# Antibody substitutions against a DUF2564 family protein

The target was a DUF2564 family protein from Bacillaceae, possibly a single domain of it.

Target sequence: MTRPSEERYGYNELKQVEMAIKSAEHMVGQATRSMDEGQLQAATQALEDAKKQYYDAFSHQTGVDQAFFEFSSELIDKLSHQLDEARD

Starting antibody Fv, numbered sequentially along each chain: VH: QVQLVESGPGRVKPSQTLSLTCTVSGDSIKTGLYEWNWIRQPAGKELEWIGRISYRESTYYNPSLKSRVTISVDRSKNEFSLTLNSVTAADTAVYFCGRQRMFGFIDYWGQGTLVTVSS VL: AIQMTQSPSTLSASVGDRVTITCRASQDINSNLAWYQQKPGKAPKLLIYDASRLASGVPTRFSGSGSGTEFTLTISSLQPDDFASYYCQQDVYRTTFGRGTKVEIK

In silico complex, binder last:
């Protein structure tokens, strides 16, 4: 019998990472298009939130989701470079 | 057991190129989800981040050093390297390599190697 | 670049004291803050990551708090092994370290 916390741990955590990345992607896109300082800071915060959720989810993983984490890290890293280039 | 070991010459002449290698054991540069860092510390001074390279070979550099720095990996030897061009006495420091989990913080450091820039 | 202002630069304390070290970021770094311990002639060791999370194998007398721009490292009861230098670090935008706090025996 599966405990609620274990089910919530796996599926919901990965879904949260996905949603955080999508939010960061949207905000980075807006910020790099507008070059508004407030939007650049908001995009930075959204990206930091995605990184934190990624790290937390990865620390709980059992190895079966390796492809998800590789793909997600690629997206986060790409967004980070885009934001860094906009600030340069 | 993860271990990082810095190697390279202890002395470099001014205007020459400093080259260091970090050999990694107990972990894989090729397959791990890590970023590989170089950090330095002049005697009695603060830690200065030089840069890092991700497992995908994406690089990030300290803006103050960017024009002189290259970080690369040799996946076949499980090593990553630092090249710093046109050194001066200000580049004299202990140089550390460090492992960082993606979007984490440096959890394993080498013991460091002193590089002295002098004629 | 994000500047990290760390205080005090030197702190004298006795075994058993509660020690607090502060770190201020020049801009909002969320919770992207680590604390390291460094003893003379040795590499730094990770103590706290993500502002408040204890690294593996680190004694529970170490704790971190804060978010945004103001952060603290607390040692609840100083032990002989804790006399060292402590550094904060952010990694939001091109890693920077604080200048360090040396904790000395009184």
């Amino acid at each position: 019998m599966t405990r609620p916390s274990e089910e919530r741990y796996g599926y919901n955590e990965l879904k949260q990472v996905e949603m955080a990345i999508k939010s960061a992607e949207h905000m980075v896109g807006q910020a790099t298009r507008s070059m508004d300082e407030g939007q650049l800071q908001a995009a930075t915060q959204a990206l930091e939130d995605a990184k934190k959720q990624y790290y937390d989810a990865f620390s709980h993983q059992t190895g079966v989701d390796q492809a998800f984490f590789e793909f997600s890290s690629e997206l986060i890293d790409k967004l980070s470079h885009q934001l860094d280039e906009a600030r340069d | 057991q993860v271990q990082l070991v810095e190697s390279g010459p202890g002395r470099v002449k001014p205007s020459q190129t400093l080259s260091l290698t970090c050999t990694v054991s107990g972990d894989s540069i090729k397959t791990g989800l890590y970023e590989w860092n170089w950090i330095r510390q002049p005697a009695g001074k603060e830690l200065e981040w030089i840069g890092r390279i991700s497992y995908r070979e994406s690089t990030y550099y300290n803006p103050s050093l960017k024009s002189r720095v290259t970080i690369s990996v040799d996946r076949s030897k499980n090593e990553f390297s630092l090249t710093l061009n046109s050194v001066t006495a200000a580049d004299t420091a202990v140089y550390f390599c460090g492992r960082q989990r993606m979007f984490g913080f440096i959890d394993y450091w080498g013991q460091g190697t002193l590089v002295t820039v002098s004629s | 670049a994000i500047q990290m202002t760390q205080s005090p630069s030197t702190l004298s304390a006795s075994v058993g004291d509660r020690v607090t070290i502060t770190c201020r970021a020049s801009q909002d770094i969320n919770s992207n803050l680590a604390w390291y311990q460094q003893k003379p002639g040795k590499a730094p060791k990770l103590l706290i990551y993500d502002a408040s999370r204890l690294a593996s194998g680190v004694p529970t007398r170490f704790s971190g708090s804060g978010s945004g721009t103001e952060f603290t490292l607390t040692i609840s009861s100083l032990q002989p092994d804790d006399f060292a230098s402590y550094y904060c670090q952010q990694d939001v935008y091109r890693t920077t370290f604080g200048r360090g706090t040396k904790v000395e025996i009184k």

Every structure and binding outcome described here was predicted by computation rather than measured.

## Trial 1: heavy-chain p.Glu35Lys and p.Gly104Trp

Carrying heavy-chain p.Glu35Lys and p.Gly104Trp, the binder was predicted to bind more strongly than the starting design. In CDR-H1, Glu35 had sat close to the like-charged target Asp77, whereas lysine formed a salt bridge with it. In CDR-H3, Gly104 had only grazed target Tyr55, while tryptophan packed against Lys51, Lys52 and Tyr55.

Replacing repulsion with attraction and adding a broad ring could each have helped, but their contributions were not separated. Both entered the working design.

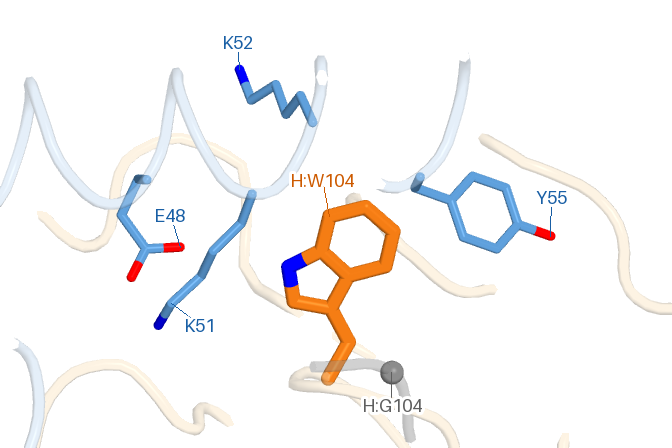
Heavy-chain p.Gly104Trp near target Glu48, Lys51, Lys52 and Tyr55, with the old binder overlaid on the new pose (old side chain gray, new orange, target residues blue). These views use one predicted model apiece and draw its polar contacts as dashes; a bond that most other predictions lack is treated as absent in the text.

## Trial 2: light-chain p.Ser31Asp

Computationally, the binder carrying light-chain p.Ser31Asp bound less favorably than the working design. Ser31, in CDR-L1, had hydrogen-bonded to target Lys52. Aspartate might have paired with that lysine, yet it made no steady contact, and neighboring light-chain Asn30 lost its hold on target Glu48 and Lys52. A negative charge may have been unwelcome so near the acidic Glu48. Serine stayed.

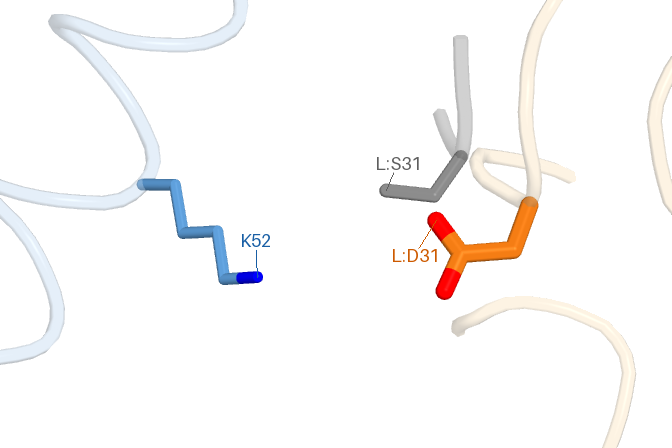
Light-chain p.Ser31Asp, shown with target Lys52.

## Trial 3: light-chain p.Asp50Ser

For the light-chain p.Asp50Ser variant, predicted affinity held steady. Asp50, in CDR-L2, had only brushed target Lys52 in the working design, and serine found no lasting partner, suggesting that the position contributed little. Light-chain Ser31 also lost its hydrogen bond to Lys52 here, so that loss alone probably did not explain the previous trial. Asp50 was retained.

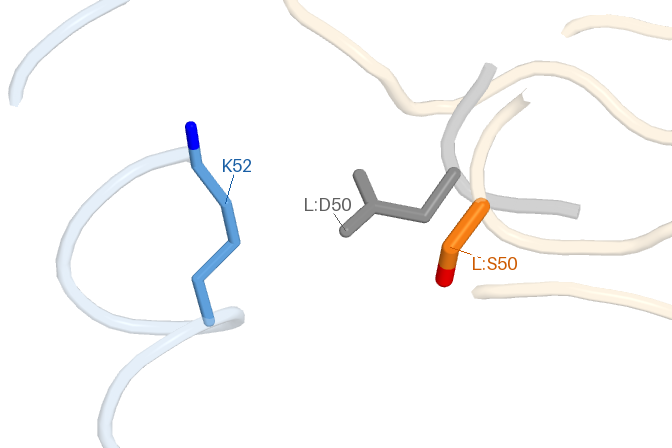
Light-chain p.Asp50Ser, shown with target Lys52.

## Trial 4: heavy-chain p.Tyr60His and p.Phe103Tyr

With heavy-chain p.Tyr60His and p.Phe103Tyr, the binder was predicted to be no different from the working design. In CDR-H2, Tyr60 had packed against target His81 and Asp84, hydrogen-bonding to the latter. Histidine instead packed and hydrogen-bonded with His81 alone.

In CDR-H3, Phe103 had rested on target Lys51, Tyr54, Ser73 and Ile76. Tyrosine kept only Lys51 and Ile76, and its hydroxyl gained no hydrogen bond. New contacts elsewhere may have offset the losses. Neither substitution was kept.

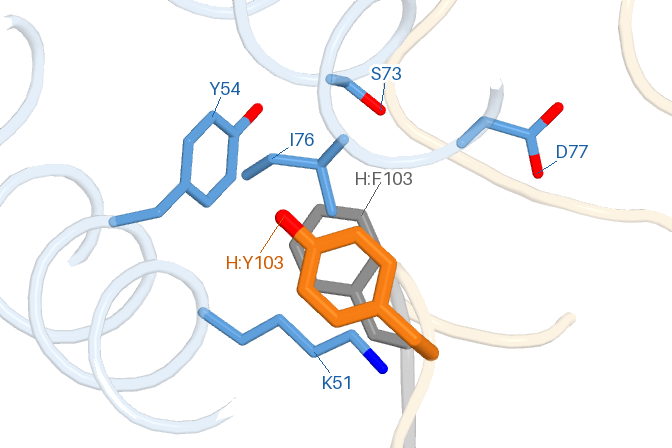
Heavy-chain p.Phe103Tyr among target Lys51, Tyr54, Ser73, Ile76 and Asp77.

## Trial 5: light-chain p.Asn30Lys and p.Tyr49Met

In the models, the binder carrying light-chain p.Asn30Lys and p.Tyr49Met bound less well than the working design. Asn30 had hydrogen-bonded to target Gln45, Asp49 and Lys52 and packed on Glu48. Lysine kept Gln45 and Glu48 and formed a salt bridge with Asp49, but lost Lys52.

The framework residue Tyr49 had packed against and hydrogen-bonded to target Tyr55, which methionine scarcely reached. Losing that aromatic contact was a plausible cost, though the pairing left the cause open. Both were dropped.

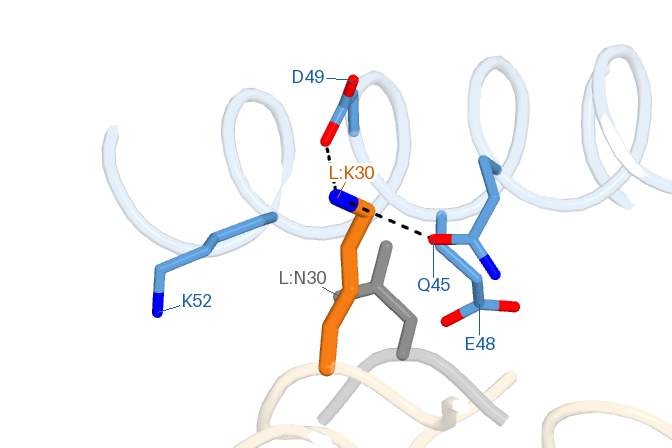
Light-chain p.Asn30Lys with target Gln45, Glu48, Asp49 and Lys52.

## Trial 6: heavy-chain p.Arg56Asn and light-chain p.Arg94Glu

For the variant with heavy-chain p.Arg56Asn and light-chain p.Arg94Glu, predicted affinity fell sharply. Arg56, in CDR-H2, had formed a salt bridge with target Glu74, and Arg94, in CDR-L3, had done so with Glu85 and Asp88.

The variant could not be placed reliably on the target, so its contacts were unknown. Removing one positive charge and reversing another probably suited this acidic stretch poorly. Both arginines stayed.

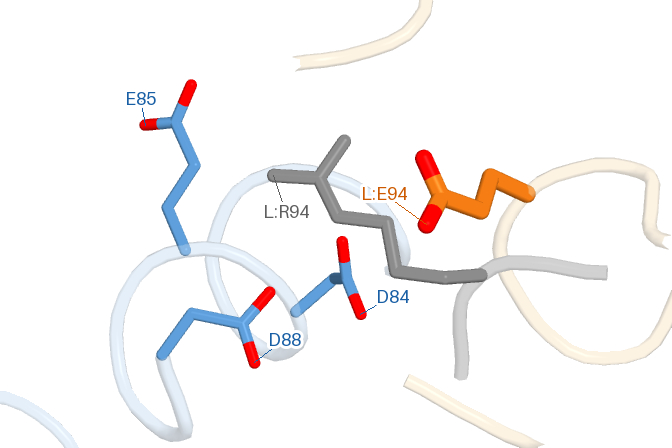
Light-chain p.Arg94Glu, shown with target Asp84, Glu85 and Asp88.

## Trial 7: heavy-chain p.Trp104Pro and light-chain p.Asp91Lys

Carrying heavy-chain p.Trp104Pro and light-chain p.Asp91Lys, the binder was expected to be weaker than the working design. Proline retained none of the tryptophan's packing on target Lys51, Lys52 and Tyr55, and heavy-chain Lys35 switched its salt bridge from target Asp77 to Glu74. At position 91 in CDR-L3, aspartate and lysine alike made only glancing contact with target Lys51.

The missing ring seemed the likelier cause, although proline's backbone constraint or the charge reversal could also have mattered. Neither substitution was adopted.

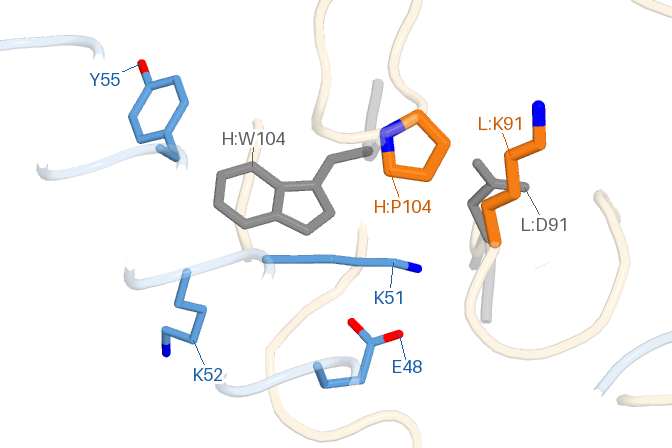
Heavy-chain p.Trp104Pro and light-chain p.Asp91Lys near target Glu48, Lys51, Lys52 and Tyr55.

## Trial 8: light-chain p.Asn32His

Computationally, the binder carrying light-chain p.Asn32His compared unfavorably with the working design. Asn32, in CDR-L1, had both packed against and hydrogen-bonded to target Glu48, and histidine kept only the packing. Light-chain Asn30 lost contacts too, and light-chain Arg53 lost its salt bridge with target Asp56. The compact amide probably fitted here better than a ring, and it remained.

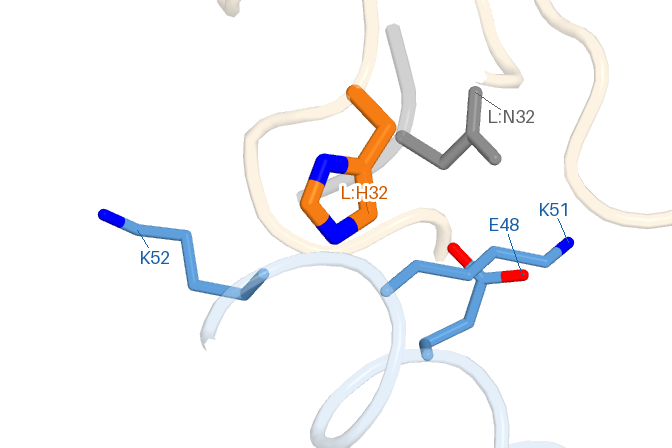
Light-chain p.Asn32His with target Glu48, Lys51 and Lys52.

## Trial 9: light-chain p.Tyr49Lys and p.Arg94Lys

For the light-chain p.Tyr49Lys and p.Arg94Lys variant, modelled affinity declined. Like methionine before it, Lys49 hardly met target Tyr55. Lys94 preserved the positive charge but gave up the salt bridges with target Glu85 and Asp88, packing on Asp84 instead. Arginine's longer reach and broad guanidinium group may have mattered beyond charge, though either substitution could have caused the decline. Both were discarded.

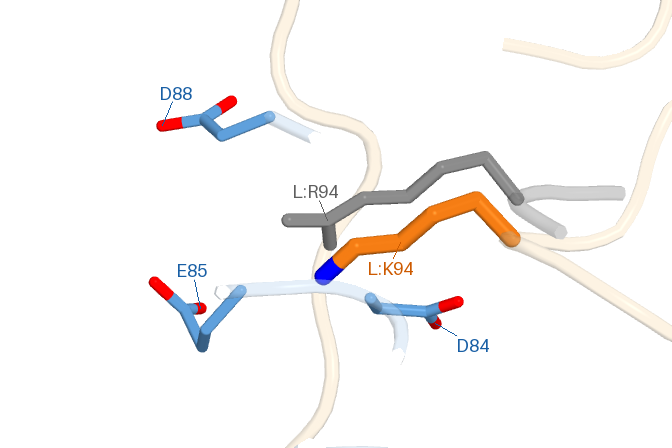
Light-chain p.Arg94Lys with target Asp84, Glu85 and Asp88.

## Trial 10: heavy-chain p.Gly32Phe

With heavy-chain p.Gly32Phe, the binder was predicted to be stronger than the working design. Gly32, in CDR-H1, had only skimmed target Glu70 and Ser73. Phenylalanine packed against Phe58, Phe69 and Glu70, probably covering an aromatic patch that glycine could not reach.

Heavy-chain Tyr55 also gained hydrogen bonds to target Glu70 and Glu74. Light-chain Tyr49 lost its hydrogen bond to target Tyr55, suggesting that this bond was dispensable. Phe32 joined the working design.

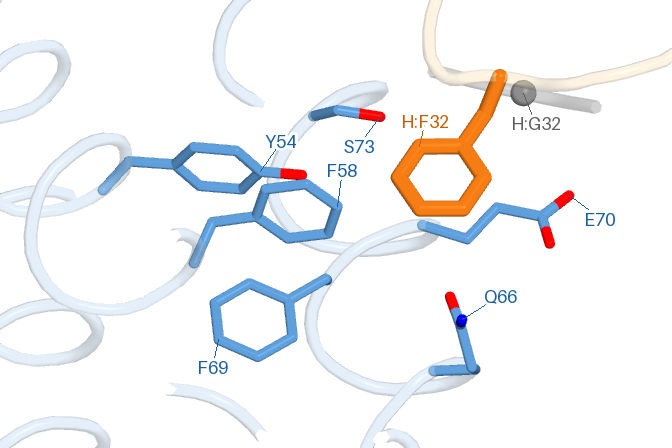
Heavy-chain p.Gly32Phe among target Tyr54, Phe58, Gln66, Phe69, Glu70 and Ser73.

## Trial 11: heavy-chain p.Arg56Lys and light-chain p.Asn32Tyr

In the models, the binder carrying heavy-chain p.Arg56Lys and light-chain p.Asn32Tyr bound less favorably than the working design. Arg56 had bridged target Glu70 and Glu74, whereas lysine held only Glu74. Tyr32 replaced the asparagine's hydrogen bond to target Glu48 with one to that residue's backbone, and packed on Glu48 and Lys52.

As with histidine at position 32, light-chain Asn30 lost contacts, hinting that rings disturbed the loop. The lost salt bridge could equally have contributed. Neither substitution was kept.

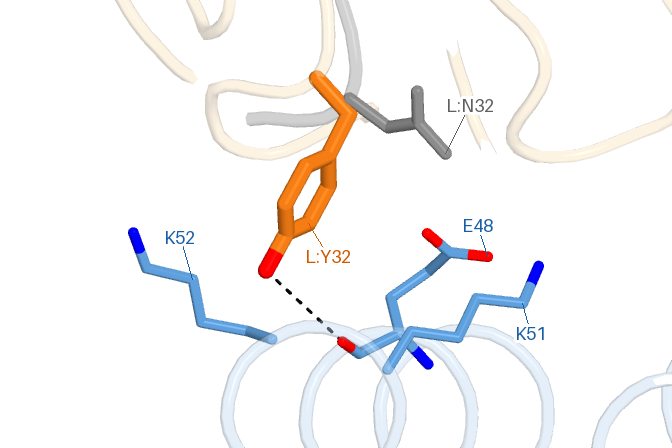
Light-chain p.Asn32Tyr with target Glu48, Lys51 and Lys52.

## Trial 12: heavy-chain p.Leu33Met

For the heavy-chain p.Leu33Met variant, predicted affinity was about the same. Leucine and methionine both packed against target Phe58 from CDR-H1, so either medium-sized hydrophobic side chain appeared adequate. Leucine stayed.

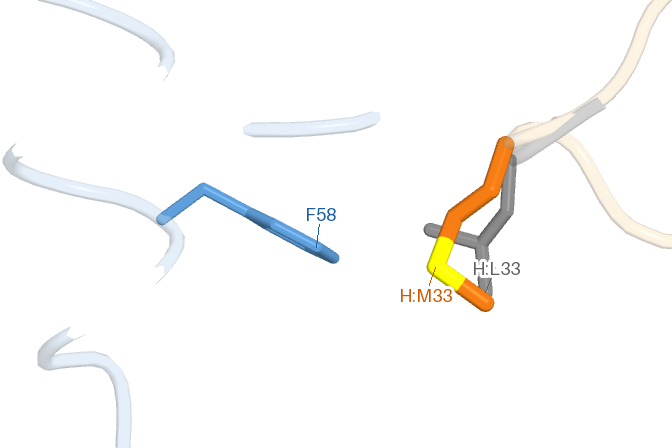
Heavy-chain p.Leu33Met beside target Phe58.

## Trial 13: heavy-chain p.Tyr60His

Carrying heavy-chain p.Tyr60His alone, the binder was expected to match the working design. Tyr60 had packed on target His81, and histidine kept that packing while adding a hydrogen bond. The bond brought no evident gain, perhaps because it merely replaced bonds to water. Tyrosine was retained.

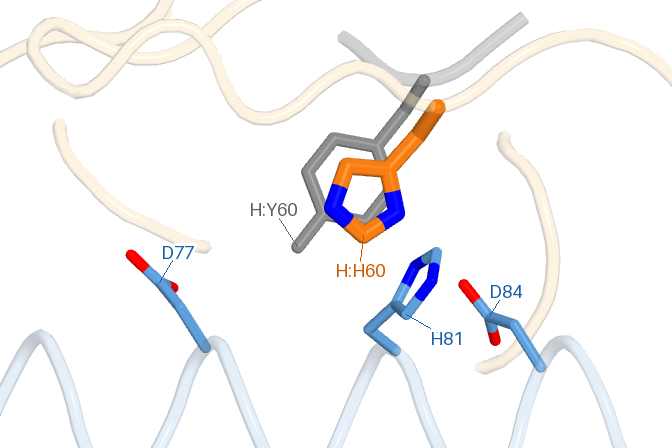
Heavy-chain p.Tyr60His with target Asp77, His81 and Asp84.

## Trial 14: heavy-chain p.Phe32Tyr and light-chain p.Asn30Lys

Computationally, the binder carrying heavy-chain p.Phe32Tyr and light-chain p.Asn30Lys bound comparably to the working design. Tyr32 kept the packing on target Phe69 and Glu70 but lost Phe58. Lys30 again gained a salt bridge with target Asp49 while giving up Lys52.

Unless opposing effects canceled, both were tolerated, which pointed toward light-chain p.Tyr49Met as the cost in trial 5. The working design was unchanged.

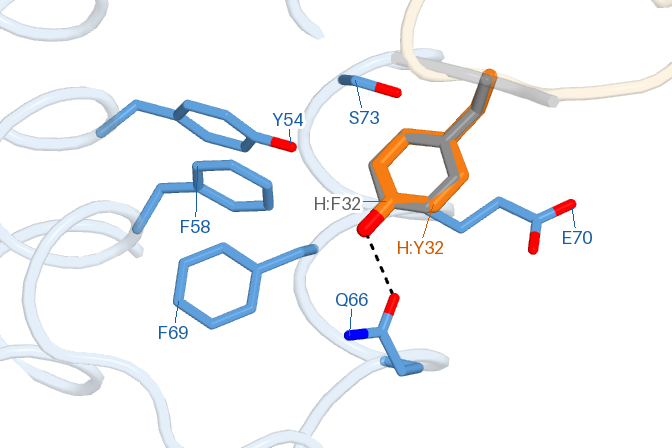
Heavy-chain p.Phe32Tyr among target Tyr54, Phe58, Gln66, Phe69, Glu70 and Ser73.

## Trial 15: heavy-chain p.Met102Ile and light-chain p.Asn30Ile

For the variant with heavy-chain p.Met102Ile and light-chain p.Asn30Ile, predicted affinity improved. In CDR-H3, Met102 had packed on target Tyr54 and Phe58, and the branched isoleucine added Tyr55. Ile30 abandoned the asparagine's hydrogen bonds and packed against target Thr44, Gln45 and Glu48.

Even polar residues offer carbon surfaces, and covering these may have been worth more than the lost bonds. Neither substitution was tested alone, and both were carried forward.

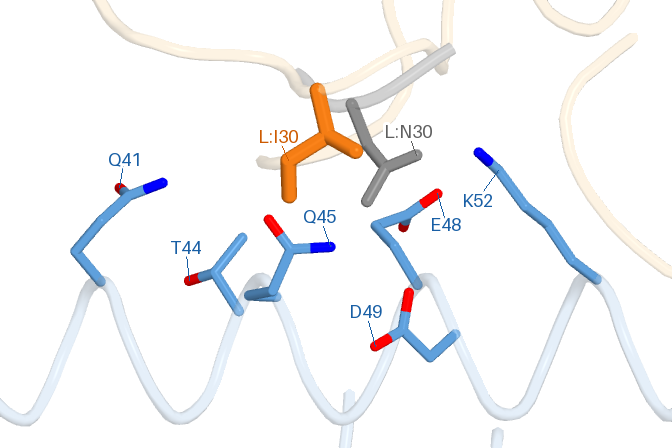
Light-chain p.Asn30Ile with target Gln41, Thr44, Gln45, Glu48, Asp49 and Lys52.

## What the target wanted from a binder

The best design combined heavy-chain p.Gly32Phe, p.Glu35Lys, p.Met102Ile and p.Gly104Trp with light-chain p.Asn30Ile. It had a confidently modelled interface and was predicted to bind far better than the starting antibody.

Final sequence: VH: QVQLVESGPGRVKPSQTLSLTCTVSGDSIKTFLYKWNWIRQPAGKELEWIGRISYRESTYYNPSLKSRVTISVDRSKNEFSLTLNSVTAADTAVYFCGRQRIFWFIDYWGQGTLVTVSS VL: AIQMTQSPSTLSASVGDRVTITCRASQDIISNLAWYQQKPGKAPKLLIYDASRLASGVPTRFSGSGSGTEFTLTISSLQPDDFASYYCQQDVYRTTFGRGTKVEIK

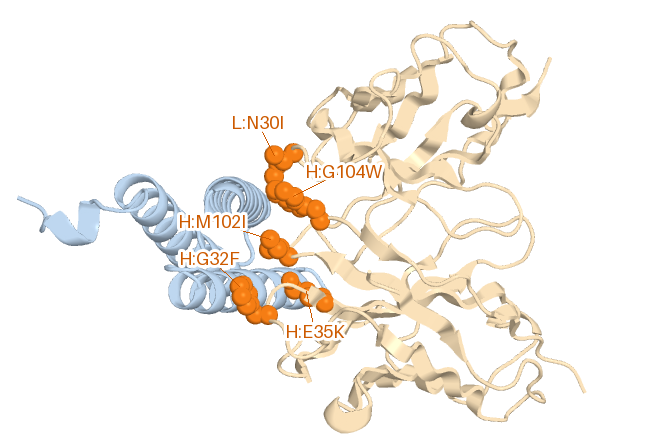
The final complex, with the target pale blue, the binder pale orange and side chains that differ from the start as orange spheres.

The predictions favored aromatic and hydrophobic side chains over the helical surface around target Tyr54, Tyr55, Phe58 and Phe69. Heavy-chain Phe32, Leu33, Ile102, Phe103 and Trp104 supplied these, along with light-chain Tyr49. Phe32 had the clearest support, since its gain came from a single substitution.

Along the target's acidic stretch, they favored positive charge: heavy-chain Lys35 facing Asp77, heavy-chain Arg56 facing Glu74, and light-chain Arg94 facing Asp88. Around target Glu48 and Lys52, they favored small polar residues at light-chain positions 31 and 32, with isoleucine fitting at 30. Light-chain position 50 and heavy-chain positions 33 and 60 accepted the alternatives tried.

The predictions argued against aspartate at light-chain 31 and rings at light-chain 32. Less directly, from paired substitutions, they also argued against removing the rings of heavy-chain Trp104 or light-chain Tyr49, and against replacing heavy-chain Arg56 or light-chain Arg94, even with lysine.